# Fitting a nanobody to a ParE-like toxin

How do you cover a greasy patch of protein while also satisfying the charges and backbone groups around it? That is the problem posed by this site on a ParE-like toxin domain protein, from a type II toxin-antitoxin system of unclassified Bacillota. Valines and leucines lie beside a short strand, with lysines and arginines on a neighboring helix.

Our binder is a 115-residue nanobody, and each candidate is compared with the best design so far, called the reference. All structures and binding effects here are computed predictions, not measurements.

Target sequence: MYEVIVPHSVKRDLKKLDRAVAREIVQRLGELAYNPTLGTPLSGNLSHLNKLEVRYRTIEYRIVYKIVRERIEIHVIHIGTRENFYSELRRRL

Starting nanobody: QLQLVESGGGLVQAGGSMRLSCAASRNTSGMEVGWHRQAPGKQRELVAKIVVGLTDYADSVKGRFTISRDNTKNTVYLQMNSLKVEDTAVYYCAAKKFGSSSPYWGQGTQVTVSS

Structure prediction before any mutation:
């Protein structure tokens, strides 16, 4: 089981969301702890990062994370919607 | 290993307030931390939990109890206001990693609410 690391910036991402959505995302983080490969790699020069898509009602959210296999850790990088995804992600890197 | 130590319990009059503390032996910021309680002859029940800043409460304590976390002290608090006799129980702190079925438990602290 991987340890999920959630930095302060990602806690802020979660606080912006409706409570029901945030709970769904936290549940999916628990699933990632048991199966880090549930998401898919990002494209291009960000292929060292992974995304897991979480649909809630009609909106798709994205969990961006890095698998640190040597430490058995998942580092959460960003949580948001698909809108402006790459610009938001780059500000986080 | 993670060790959890509860403190702050005792005797309080109905309508009073009390704050419980759960001191952890290491950082729990990435874990789910919660308070459970067990009254004599009853099953242990979840009272409140906090995970990544999200809080949840049992219906019986909503509006009266507040869970909070101070990561600089590795401590989780339960502020209990407007206490009722039915809040009398042993209160346990629990912490677990995401997705784990095996929480770490504290030893418990007695809370007694007298009329």
């Amino acid at each position: 089981m991987y340890e999920v690391i959630v930095p302060h910036s990602v806690k802020r991402d979660l606080k912006k969301l409706d409570r029901a959505v945030a709970r769904e995302i936290v549940q999916r983080l628990g699933e990632l702890a048991y199966n880090p490969t549930l998401g898919t790699p990002l494209s291009g020069n960000l292929s060292h990062l992974n995304k897991l898509e979480v649909r809630y009602r009609t909106i798709e959210y994205r969990i961006v994370y890095k698998i640190v296999r040597e430490r058995i850790e998942i580092h959460v990088i960003h949580i948001g919607t698909r809108e402006n995804f790459y610009s938001e992600l780059r500000r986080r890197l | 290993q993670l060790q959890l130590v509860e403190s702050g319990g005792g005797l309080v009059q109905a309508g009073g307030s009390m704050r419980l503390s759960c001191a952890a032996s290491r950082n729990t910021s990435g874990m789910e931390v919660g308070w459970h309680r067990q009254a004599p002859g009853k099953q242990r029940e979840l009272v409140a939990k906090i995970v990544v800043g999200l809080t949840d409460y049992a219906d019986s304590v909503k509006g009266r109890f507040t869970i909070s976390r101070d990561n600089t002290k590795n401590t989780v608090y339960l502020q209990m206001n407007s206490l009722k006799v039915e809040d009398t129980a042993v209160y346990y702190c629990a912490a677990k990693k995401f997705g784990s079925s095996s929480p770490y438990w504290g030893q418990g602290t007695q809370v007694t609410v007298s009329s």

Residues are numbered sequentially along each chain, not by an antibody scheme.

## Gly30Asn

Gly30, in the nanobody's first binding loop (CDR1), only grazes target Val4. With asparagine here, the candidate is predicted to behave as a much improved binder and becomes the reference.

Asn30 rests against target Ile5 and hydrogen-bonds to the backbone of Val6. Its short amide probably supplies a polar anchor that glycine, with no side chain, cannot.

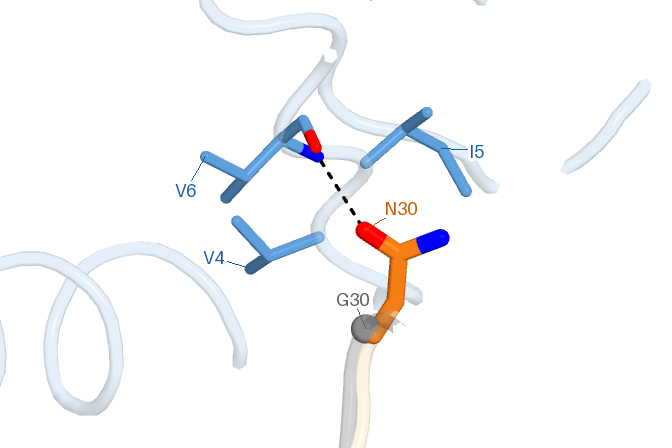
Gly30Asn beside target Val4, Ile5 and Val6, with the old residue in gray, the new in orange and the target's in blue. Throughout, dashed lines are the polar contacts of just the one model drawn; the text goes by what most predictions agree on, which may be fewer bonds.

## Leu54Phe and Gly99Ile

Leu54 in CDR2 touches target Ala22, while the backbone of Gly99 in CDR3 hydrogen-bonds to target Tyr34. The prediction marks this pair of substitutions as strongly affinity-lowering.

No reliable bound arrangement emerges. Either larger side chain might crowd the interface, but their effects cannot be separated here.

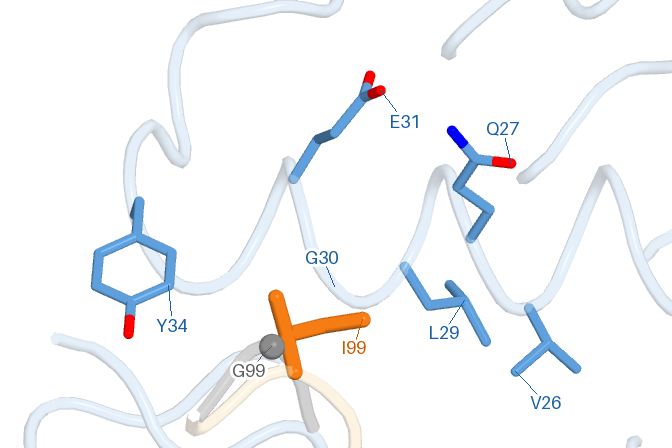
Gly99Ile laid onto the reference pose, near target Val26, Gln27, Gly30 and Tyr34.

## Ser29Glu and Asn30Lys

In CDR1, Ser29 makes a backbone hydrogen bond with target Lys11, and Asn30 engages Ile5 and Val6. The modelled effect of placing charges at both positions is negative.

Glu29 finds no lasting partner, and Lys30 merely brushes target Glu3 and Ile5. Binder Val52 gains target Val26, while Phe98 trades Val6 for the target's Leu29 and Gly30. The lost hydrogen bonds plausibly outweigh this new packing, though neither substitution can be blamed alone.

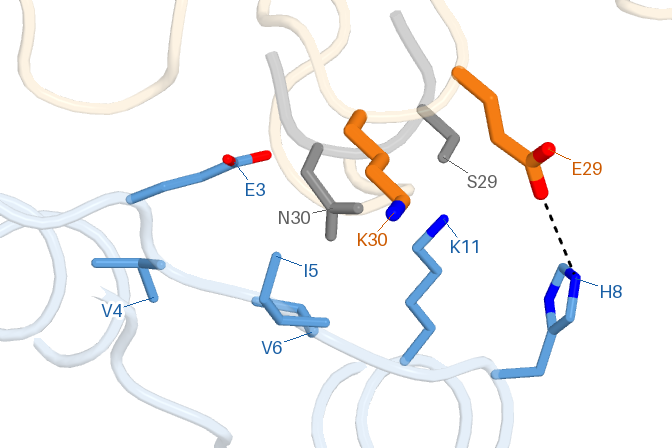
Ser29Glu and Asn30Lys with target Glu3, Ile5, Val6 and Lys11.

## Gly99Leu

This candidate changes only Gly99, the binder's backbone link to target Tyr34. It is expected to behave as a severely compromised binder.

Leu99 lies against target Gln27 and Gly30, and binder Phe98 picks up Leu29, but the bond to Tyr34 is gone. Glycine's small size probably lets the backbone approach that tyrosine, which would also fit the earlier result with isoleucine.

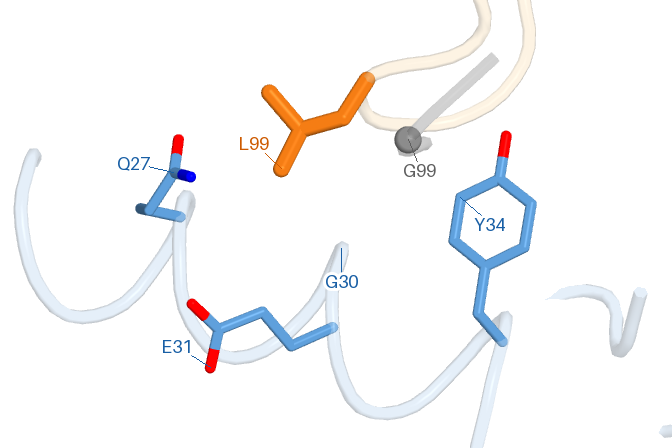
Gly99Leu among target Gln27, Gly30, Glu31 and Tyr34.

## Asn30Ile

Isoleucine puts a branched hydrocarbon in place of the binder amide that meets target Ile5 and Val6. Computationally, the substitution is classed as sharply affinity-lowering.

Ile30 holds no stable contact, and the nanobody shifts. Its Ser29 now engages target Glu3 and its Met31 reaches Val26, while Val52 lets go of Val6 and Leu54 of Ala22. Asn30 apparently helps position the whole binder.

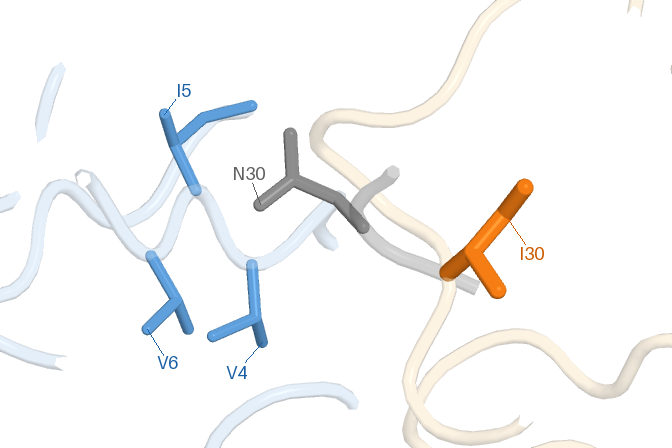
Asn30Ile next to target Val4, Ile5 and Val6.

## Val52Leu

Val52 in CDR2 nestles among target Val6, Lys11 and Leu14. The predicted effect of leucine on binding is neutral, so the reference keeps valine.

Leu52 retains Val6 and Leu14 but not Lys11, and binder Phe98 loses target Val6 and Val26. The patch seems to accept a longer aliphatic group without rewarding this particular shape.

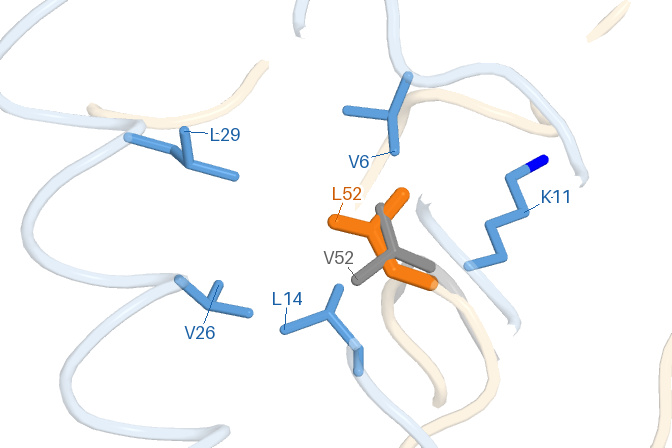
Val52Leu with target Val6, Lys11, Leu14 and Val26.

## Thr55Trp

Thr55 in CDR2 hydrogen-bonds through its backbone to target Arg19. With tryptophan there, the modelled candidate behaves as a compromised binder.

The backbone bond survives, but neighboring Asp56 loses its salt bridge to Arg19, and binder Phe98 parts from target Val26. The bulky ring may disturb its surroundings while adding no packing of its own.

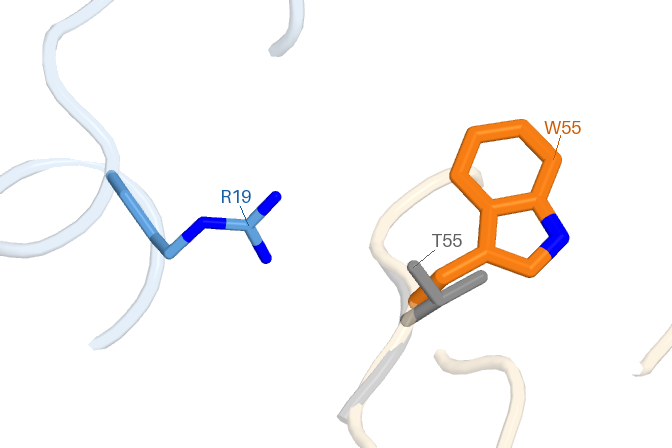
Thr55Trp beside target Arg19.

## Asp56Tyr

Asp56 in CDR2 forms salt bridges with target Arg19 and Arg23. The tyrosine substitution is predicted to be affinity-lowering.

Tyr56 leans on Arg23, but a neutral ring cannot form an ion pair. This positively charged stretch of helix likely prefers a carboxylate.

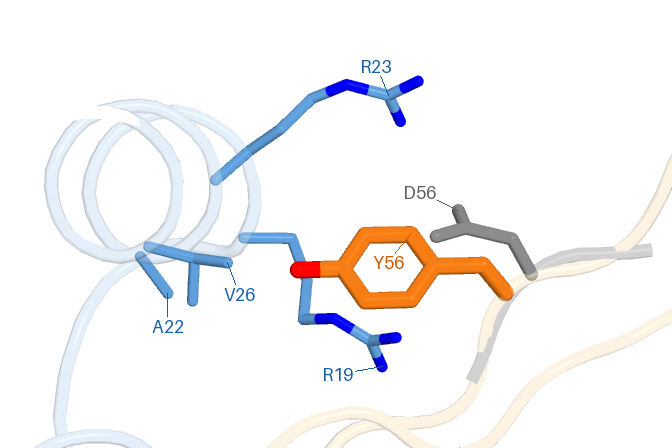
Asp56Tyr facing target Arg19, Ala22, Arg23 and Val26.

## Phe98His

Phe98 in CDR3 sits against target Val4, Val6 and Val26. The computed effect of histidine on binding is strongly negative.

The candidate cannot be placed on the target with confidence. Histidine keeps a ring but adds polar nitrogens, and valine side chains offer them no hydrogen bonds, so burial here is probably costly.

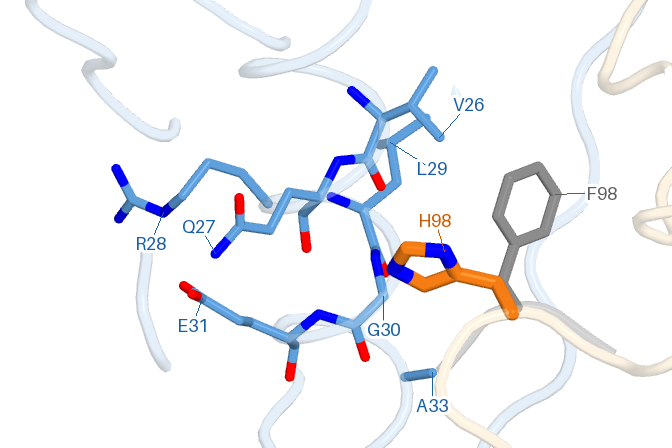
Phe98His laid onto the reference pose, near target Val26, Leu29, Gly30 and Ala33.

## Thr55Asn

Asparagine now replaces binder Thr55, whose backbone meets target Arg19. The candidate is predicted to bind about as well as the reference, which stays unchanged.

Asn55 makes the same hydrogen bond. Because the main chain does the work, one small polar side chain can presumably stand in for another.

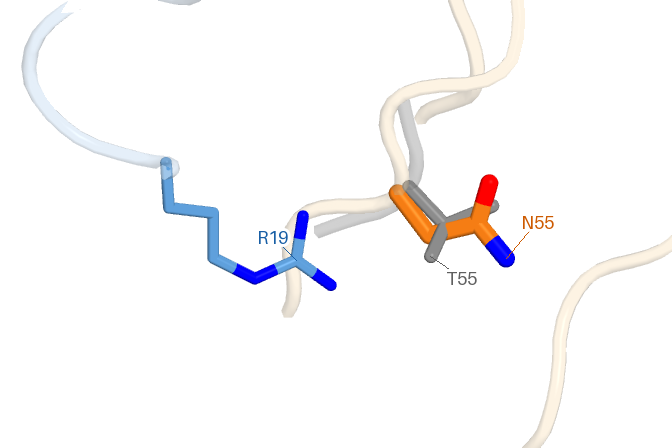
Thr55Asn beside target Arg19.

## Asn30Trp

The largest side chain takes the place of binder Asn30, against target Ile5 and the Val6 backbone. The prediction labels this substitution heavily affinity-lowering.

There is no trustworthy pose to inspect. An indole is probably too big to reproduce the amide's close approach to the backbone.

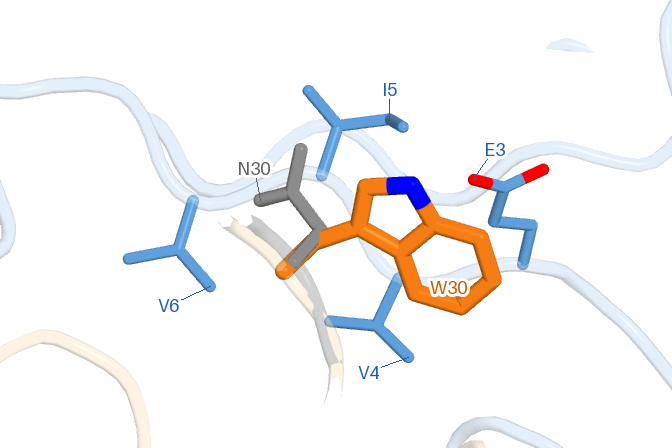
Asn30Trp laid onto the reference pose, with target Glu3, Val4, Ile5 and Val6.

## Lys97Ile

Lys97 in CDR3 lies against target Met1. The expected effect of isoleucine on binding is negative.

Ile97 contacts target Glu3 instead, and binder Phe98 loses Val6. A flexible, positive side chain may suit the neighborhood of that glutamate better, although Lys97 shows no salt bridge to it.

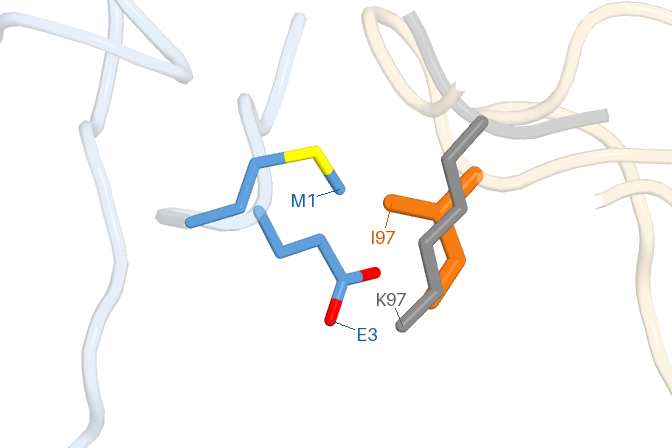
Lys97Ile with target Met1 and Glu3.

## Val52Ile and Phe98Leu

Binder Val52 touches target Val6, Lys11 and Leu14, while Phe98 covers Val4, Val6 and Val26. With both replaced, the candidate is modelled as an improved binder and becomes the reference.

Ile52 keeps valine's partners, and Leu98 retains only Val4, so the contacts alone do not explain the gain. Growing one hydrophobic residue while shrinking another may ease the fit, but neither can take sole credit.

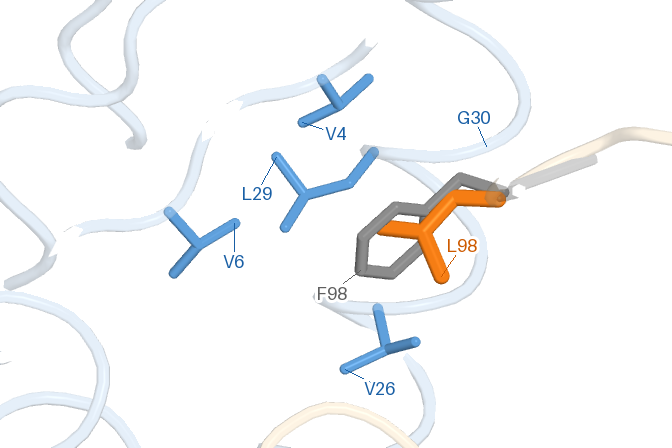
Phe98Leu with target Val4, Val6, Val26, Leu29 and Gly30.

## Asn30Leu

Binder Asn30 still meets target Ile5 and the Val6 backbone, and leucine has a similar size and branching pattern. The substitution is computed to be strongly affinity-lowering.

No dependable complex results. Leucine's side chain cannot hydrogen-bond, which suggests that asparagine's value lies in its polar chemistry more than its shape.

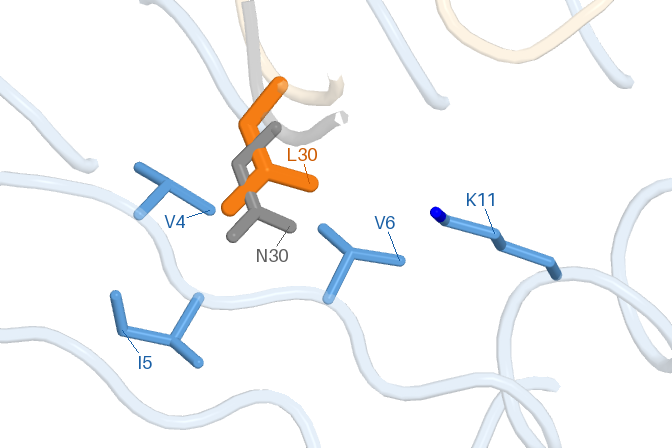
Asn30Leu near target Val4, Ile5, Val6 and Lys11.

## Ser29Phe and Asn30Met

Hydrophobic residues replace binder Ser29, with its backbone bond to target Lys11, and Asn30, with its hold on Ile5 and Val6. The predicted effect on binding is strongly negative.

The binding geometry is again uncertain. Losing the amide could be enough, judging by the single substitutions at position 30, so Phe29's share is unknown.

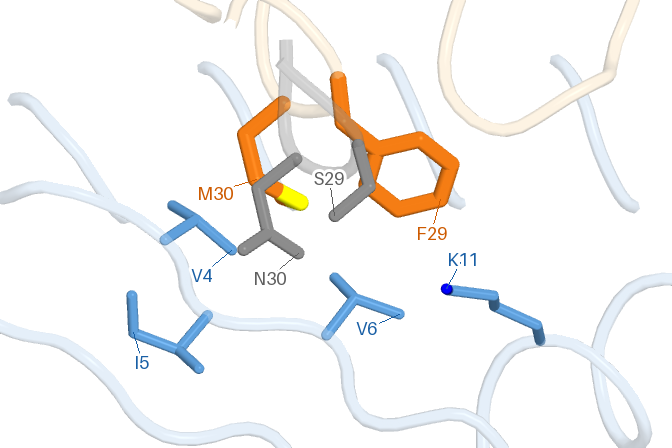
Ser29Phe and Asn30Met near target Val4, Ile5, Val6 and Lys11.

## Gly53Val

Gly53 in CDR2 has no consistent contact with the target. With valine, the candidate is predicted to behave as an improved binder and becomes the reference.

Val53 settles against target Lys11 and Lys15. Lysine carries its charge at the end of a long hydrocarbon stem, and those stems likely give a small hydrophobic group a surface to cover.

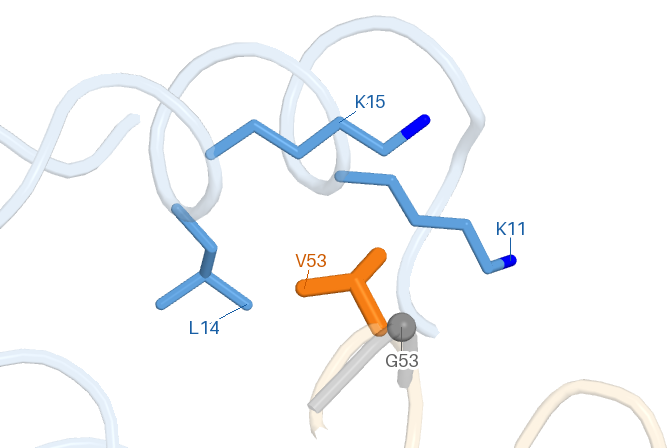
Gly53Val with target Lys11, Leu14 and Lys15.

## What this target wants

The best design carries Gly30Asn, Val52Ile, Gly53Val and Phe98Leu. Its interface is confidently modelled, and its predicted binding is far better than that of the starting nanobody.

Final sequence: QLQLVESGGGLVQAGGSMRLSCAASRNTSNMEVGWHRQAPGKQRELVAKIVIVLTDYADSVKGRFTISRDNTKNTVYLQMNSLKVEDTAVYYCAAKKLGSSSPYWGQGTQVTVSS

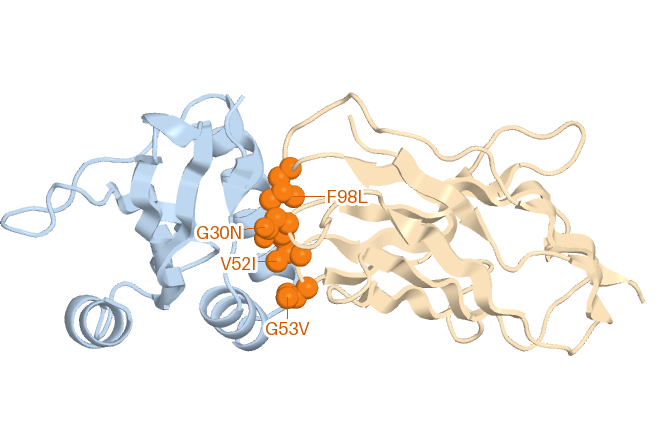
The final complex, with the target in pale blue, the binder in pale orange and the substituted side chains as orange spheres.

Most clearly, the predictions favor asparagine at binder position 30, where it touches target Ile5 and hydrogen-bonds to the Val6 backbone. Every candidate that replaces it fares worse.

In CDR2, they favor aliphatic side chains: Ile52 against target Val6 and Lys11, Val53 against Lys11 and Lys15, and Leu54 against Ala22, Arg23 and Val26. The loop then turns polar. Threonine or asparagine suits position 55, whose backbone bonds to target Arg19, and Asp56 supplies a negative charge, paired with Arg23 in the final design.

In CDR3, they favor keeping Lys97, a nonpolar residue at 98 against target Val4, and glycine at 99 for the backbone bond to Tyr34.

The things to avoid are hydrophobic side chains at 30, bulk at 55 or 99, a polar ring at 98, and trading the charges at 56 or 97 for packing. On this surface, added hydrocarbon appears useful where it covers unused surface and leaves the polar anchors in place.